Refining a nanobody against a HAD family acid phosphatase

The target is a HAD family acid phosphatase from Bacillales.

Target sequence: KNKRKHKYASALDLEETVLDNSPYQGYASRHNKSFPEGWHEWVQAAKAKPVYGAKEFLKYADKKGVDIYYISERDKEKDLKATHKNLKQQGIPEAKKSHILLKGKDDKSKESGRQIVQKDHKLVMLFGDHLLDCT

Starting nanobody, numbered sequentially along the chain: QVQLVESGGGLVQPGGSLRLSCAASGSISSFVILGWYRQAPGEQRESVASMLGRNMTAYADSVKGRFTISRDNAKNTVALQMNSLKPEDTAVYYCHAGKVPDDEPVEYWGQGTQVTVSS

Modelled complex:
Amino acid sequence: KNKRKHKYASALDLEETVLDNSPYQGYASRHNKSFPEGWHEWVQAAKAKPVYGAKEFLKYADKKGVDIYYISERDKEKDLKATHKNLKQQGIPEAKKSHILLKGKDDKSKESGRQIVQKDHKLVMLFGDHLLDCT
Amino acid sequence: QVQLVESGGGLVQPGGSLRLSCAASGSISSFVILGWYRQAPGEQRESVASMLGRNMTAYADSVKGRFTISRDNAKNTVALQMNSLKPEDTAVYYCHAGKVPDDEPVEYWGQGTQVTVSS
Repeated sequence: KNKRKHKYASALDLEETVLDNSPYQGYASRHNKSFPEGWHEWVQAAKAKPVYGAKEFLKYADKKGVDIYYISERDKEKDLKATHKNLKQQGIPEAKKSHILLKGKDDKSKESGRQIVQKDHKLVMLFGDHLLDCT
Repeated sequence: QVQLVESGGGLVQPGGSLRLSCAASGSISSFVILGWYRQAPGEQRESVASMLGRNMTAYADSVKGRFTISRDNAKNTVALQMNSLKPEDTAVYYCHAGKVPDDEPVEYWGQGTQVTVSS
């Protein structure tokens, strides 16, 4: 009966879709570092800003009843707390820990997070009156 | 306002490739979503490929593994690389861009470019 709240979700890449990690990229470049050098420290700082336009889009999707999940190859055991803090501090909607799908010991890619969401929801992106099938 | 102009369509044999390009009159960095739709005669317009934010992509099941969306912020363009084309890919392809300023979605569409896959 209330299928939008129950059946539709977006599973969005966290890095460079929601959070702007360009300060880390600049740090790495200036110090001749390459990923993952300094990455954990950047994540733990919880200082990433939203990508331009992303917060407004996410607030709109949330208002329309889309369940929003955030997926990343960040380390689940080490980085979940800081990632949750970063998203909450930036006012990103639906940023509870159960919606933050990071890479666990048994996971090898972001695709595992998308498949977990897909088991319970049809993956969509919502824009205007359009539902985008993201499966 | 922003104008989107597609190019690269044409006639190609099954199994062939085409690269579509969409030039924007304004900065594509201002859009949260960029994409390609297509419409075959008698069909509804359908999403083919989209890009959210800087590089998150999504594809229709019918084109996964064959089509790739990309962007070039310096050239202010969005592209669709179409490989292993099939007759069922025949359609008019439309460039799409969208953003949500102040809780109001704003979107722009190109005029479309014809792709015909025929032996």

Every structure and outcome here is a computational prediction, not a laboratory measurement.

The first round makes the replacement L52F in the binder's CDR2. After it, the binder is predicted to bind far more loosely. L52 rests against the target's L12, T17, F57 and M125, while the variant cannot be placed reliably. Phenylalanine is also hydrophobic, so the difficulty may lie in its shape. The starting nanobody remains the working design.

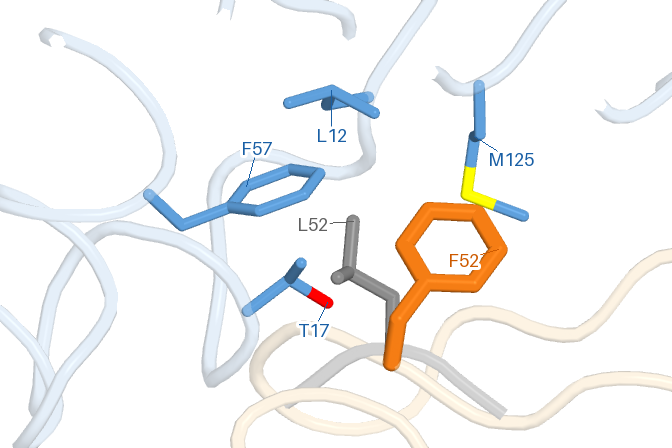
L52F overlaid on the earlier pose, with the old side chain gray, the new one orange and target L12, T17, F57 and M125 blue. Dashes in these pictures mark polar contacts in a single prediction; some don't hold up in repeat predictions, and the text doesn't count them.

The next variant, G98I with V100I in CDR3, is predicted to lose much of its affinity. G98 only grazes the target's F127, and V100 sits against its F57, Y60 and F127. No dependable pose emerges. Added bulk or lost glycine flexibility could be responsible, and both replacements are dropped.

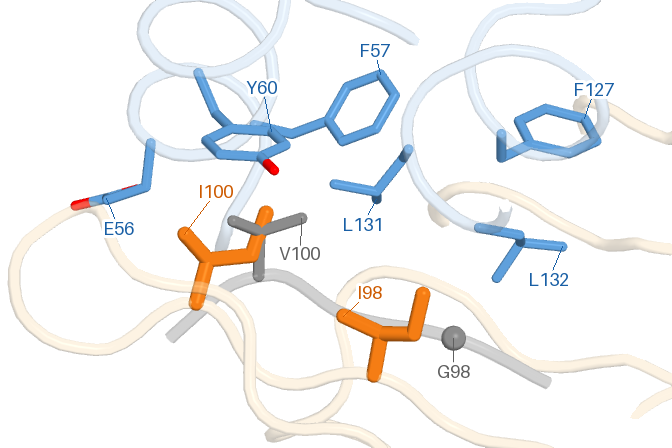
G98I and V100I near target F57, Y60 and F127.

For K99D, the predicted binding outlook is strongly negative. This CDR3 lysine merely brushes the target's F127, yet reversing its charge leaves the binder without a clear pose. The contacts do not explain why, and lysine stays.

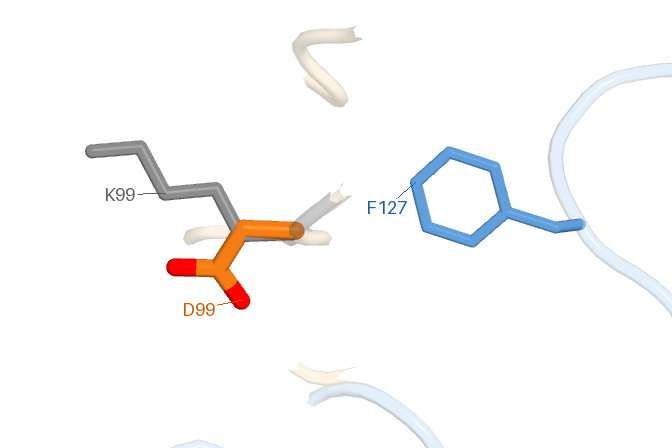
K99D overlaid on the earlier pose, beside target F127.

With R54Y and M56H in CDR2, computed affinity is far lower than the working design's. R54 forms salt bridges with the target's E16 and D20, and M56 lies against its L12, D13 and T17. The variant has no trustworthy pose to show which change matters, and neither is kept.

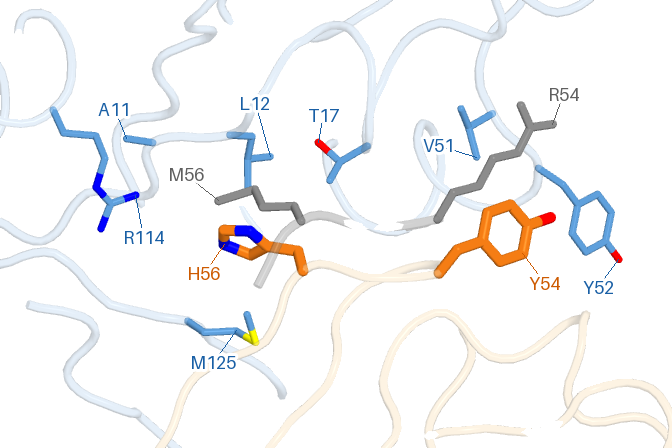
R54Y and M56H near target L12, T17, V51 and Y52.

On pairing S29H with M56Q, predicted binding goes up. In CDR1, H29 lightly touches the target's Y52, where serine had no steady contact. Q56 keeps methionine's neighbors and adds hydrogen bonds to the target backbone at A11 and D13. A flexible side chain with a polar tip plausibly suits that backbone, though the credit cannot be divided. Both enter the working design.

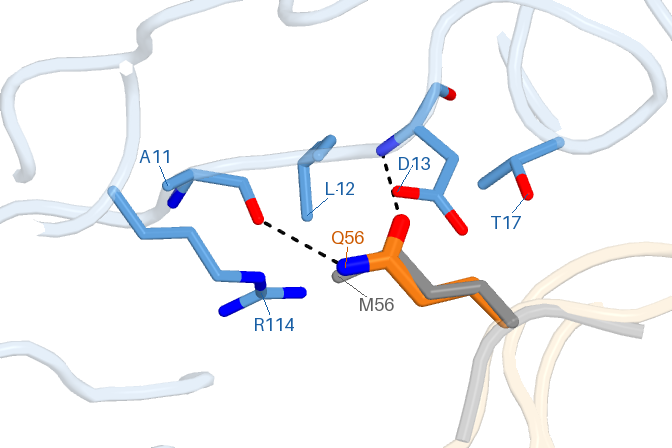
M56Q beside target A11, L12, D13 and T17.

After R54Y and P105L, the binder is predicted to bind tighter. Y54 gives up arginine's salt bridges but keeps the backbone hydrogen bond to the target's E16. It also packs against target V51 and hydrogen-bonds to D20 and the Y52 backbone. In CDR3, L105 retains proline's contact with target Y60 and trades F127 for G128. Both are kept. Since Y54 is tolerated here, its earlier setback may have come from H56 or from that combination.

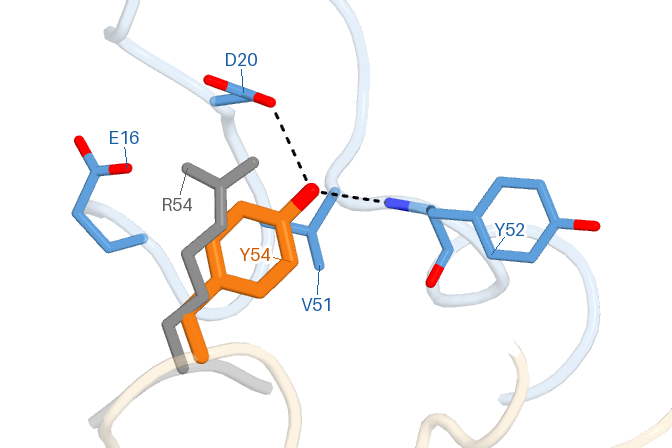
R54Y among target E16, D20, V51 and Y52.

The G53L and A58R variant is expected to keep about the same affinity. L53 reaches the target's T17, A54 and F57, where glycine made only glancing contacts. The binder's A58 touched target M125 and F127, whereas arginine meets F127, L132 and C134 and hydrogen-bonds to the D133 backbone. The binder's L52 meanwhile loses target L12 and T17, so gains and losses may cancel. The working design is unchanged.

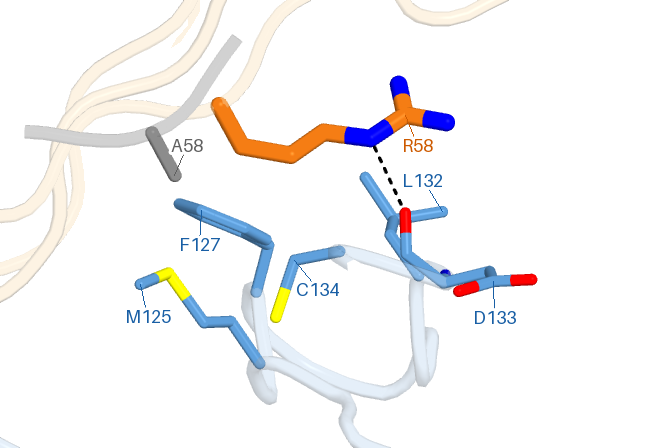
A58R near target M125, F127, L132, D133 and C134.

For S30G, G53L, N55R and D103E together, the predicted outlook is positive. L53 again covers the target's T17, A54 and F57. E103, longer than aspartate, forms salt bridges with the target's helical lysines K59 and K63. R55 stays against target E16 but loses asparagine's hydrogen bond to T17, and position 30 still only skims target Y52. The added hydrophobic packing is a plausible help, but no replacement is isolated. All four carry forward.

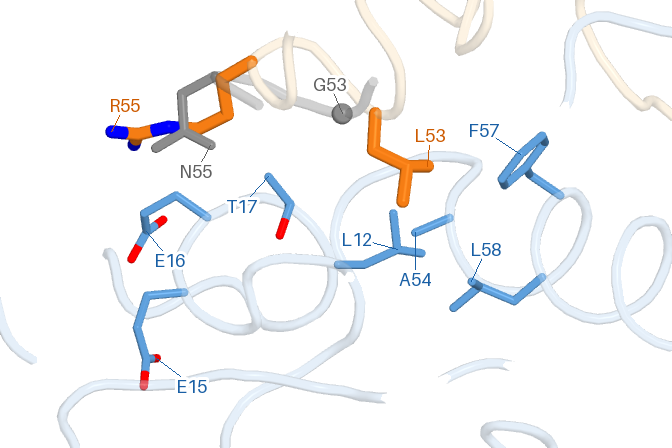
G53L and N55R near target E16, T17, A54 and F57.

With I33M and Q56V, computed affinity is higher. In CDR1, isoleucine touched the target's F57 and F127, and the longer, more flexible methionine also reaches Y60 and G128. V56 retains contact with target M125 but gives up glutamine's hydrogen bond to the D13 backbone, so that bond appears dispensable. Both join the working design.

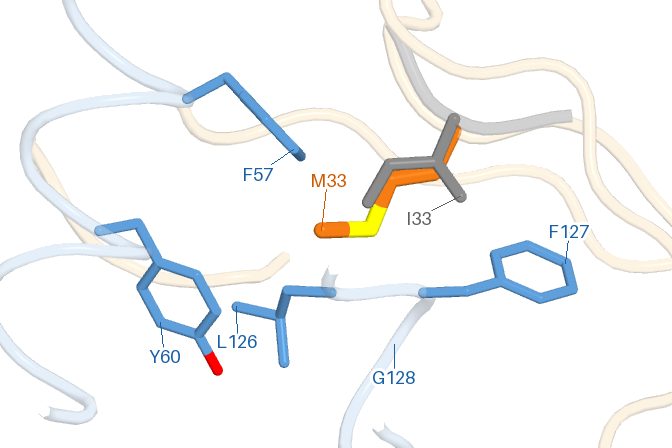
I33M among target F57, Y60, F127 and G128.

On reverting with L105P, predicted binding goes down. Proline still touches the target's Y60 but misses G128, and the binder's M33 loses contact with both. Leucine probably fills this space better or leaves the loop freer to settle. It stays, and this result suggests it contributed to the earlier gain alongside Y54.

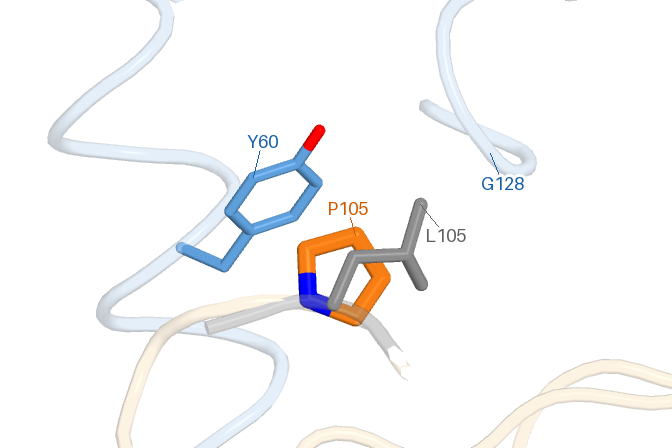
L105P beside target Y60 and G128.

After A58W, the binder is expected to grip more tightly. Alanine now touches only the target's L132, while tryptophan spans M125 and L132 and hydrogen-bonds to the D133 backbone. A broad ring with a hydrogen-bond donor seems well matched to hydrophobic side chains beside an available backbone. The binder's L52 and V100 also regain target F57, although its M33 loses Y60 and G128. W58 is kept.

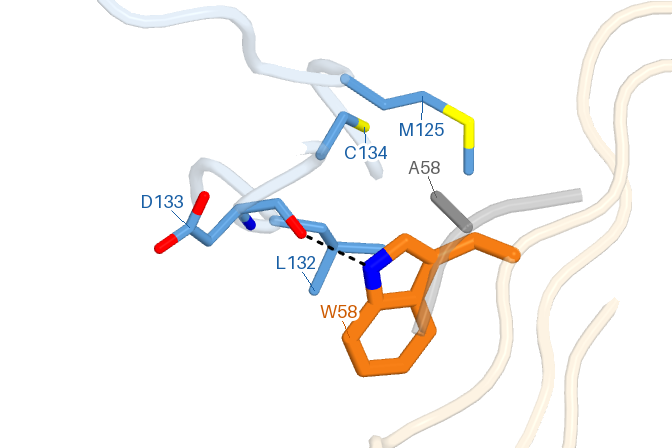
A58W near target M125, L132, D133 and C134.

The V32W and L52Q variant is predicted to lose a great deal of affinity. W32 keeps valine's contact with the target's F57 but not G53. Q52 gains a hydrogen bond to the target's L126 backbone and loses F127. The binder's M33 and V100 both come away from F57. A bulky ring and a polar amide may each disturb this hydrophobic cluster, and neither is adopted.

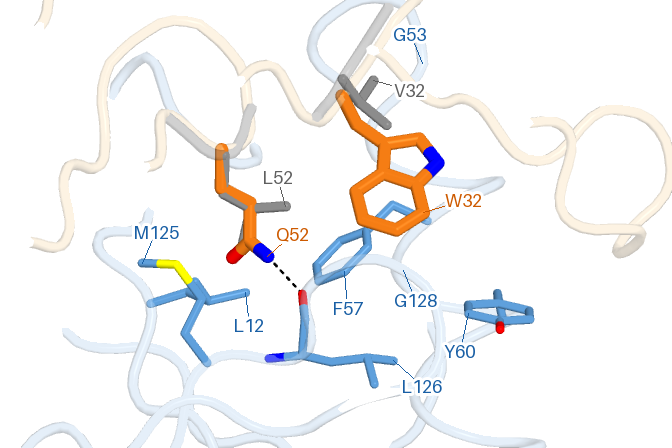
V32W and L52Q near target G53, F57, M125 and L126.

For L52A with V56F, the modelled outlook is sharply negative. L52 contacts the target's F57, M125 and F127, while V56 hardly reaches its T17 and M125. The variant's placement is uncertain. Alanine might leave a cavity, or phenylalanine might crowd its neighbors, so the working design stands.

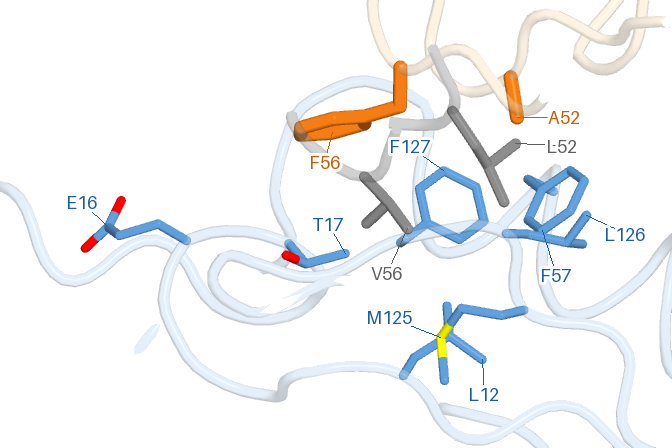
L52A and V56F near target T17, F57, M125 and F127.

With W58N and E103D, computed affinity is much lower. N58 still touches the target's M125 but loses L132 and the D133 hydrogen bond. D103 exchanges the salt bridges to target K59 and K63 for a backbone hydrogen bond with K63. The whole binder shifts, and its M33 and H96 leave target F127. Both replacements are discarded.

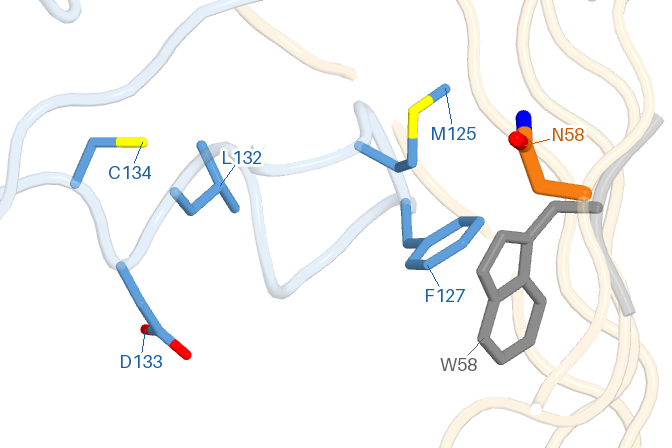
W58N near target M125, L132 and D133.

On making E103H alone, predicted binding stays about level. Histidine loses the salt bridges and only grazes the target's K59, Y60 and K63. Those charge pairs apparently add little, perhaps because water competes for them. This points tentatively to the missing tryptophan as the larger problem in the previous round. E103 is retained.

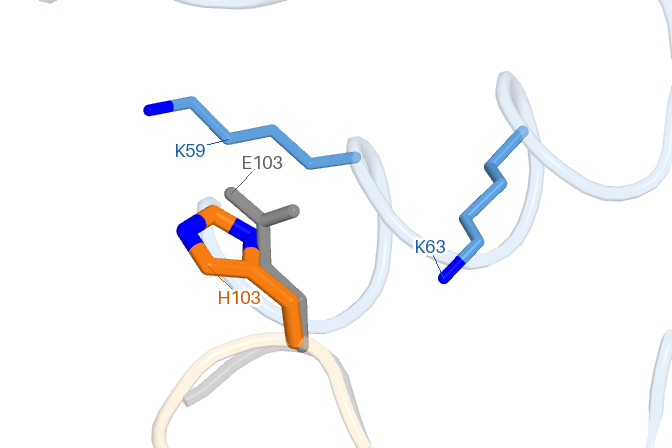
E103H beside target K59 and K63.

After L52W and V100Y, the binder is predicted to bind much more weakly. W52 keeps leucine's partners, adding the target's L132 and a hydrogen bond to the L126 backbone. Y100 keeps valine's partners, adding target E56 and a hydrogen bond to the G128 backbone. However, the binder's M33 loses target F57, and its W58 loses M125. The large rings may gain contacts by displacing well-seated neighbors. Neither is kept.

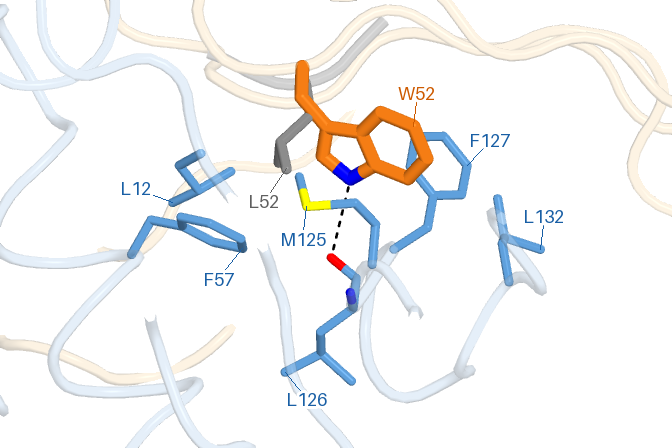
L52W among target F57, M125, L126, F127 and L132.

The best design overall is the one reached with A58W. It has a confidently modelled interface and is predicted to bind far better than the start, carrying S29H, S30G, I33M, G53L, R54Y, N55R, Q56V (originally methionine), A58W, D103E and P105L.

Final sequence: QVQLVESGGGLVQPGGSLRLSCAASGSIHGFVMLGWYRQAPGEQRESVASMLLYRVTWYADSVKGRFTISRDNAKNTVALQMNSLKPEDTAVYYCHAGKVPDEELVEYWGQGTQVTVSS

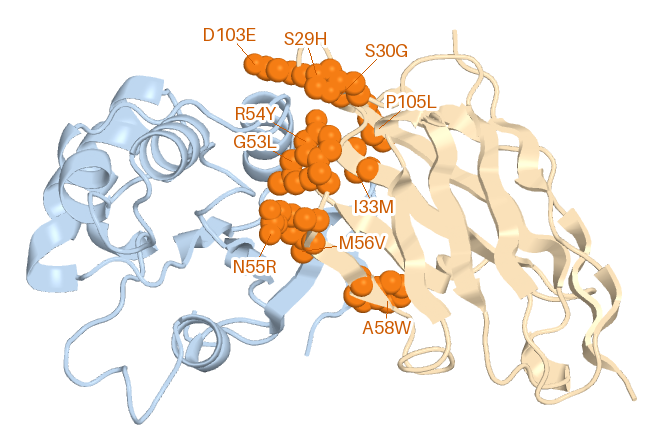
The final complex, with the target pale blue, the binder pale orange and side chains that differ from the start as orange spheres.

The predictions favor covering the target's hydrophobic surface around F57, Y60, M125 and F127 with moderately sized nonpolar side chains, here the binder's V32, M33, L52, L53, V100 and L105. The clearest single-replacement evidence supports leucine over proline at 105 and tryptophan at 58, which covers target M125 and L132 while bonding to the D133 backbone. The binder's Y54 and R55 fit beside target V51, Y52, E16 and T17, though their individual value is untested. Binder position 56 accepts glutamine or valine, and 103 does not seem to need a negative charge.

The predictions argue against phenylalanine at binder position 52 and aspartate at 99. More tentatively, because these came in pairs, they disfavor other departures from L52, larger side chains at 32, 98 and 100, and rings at 56. They favor a snug fit that preserves neighboring contacts over simply adding bulk or hydrogen bonds.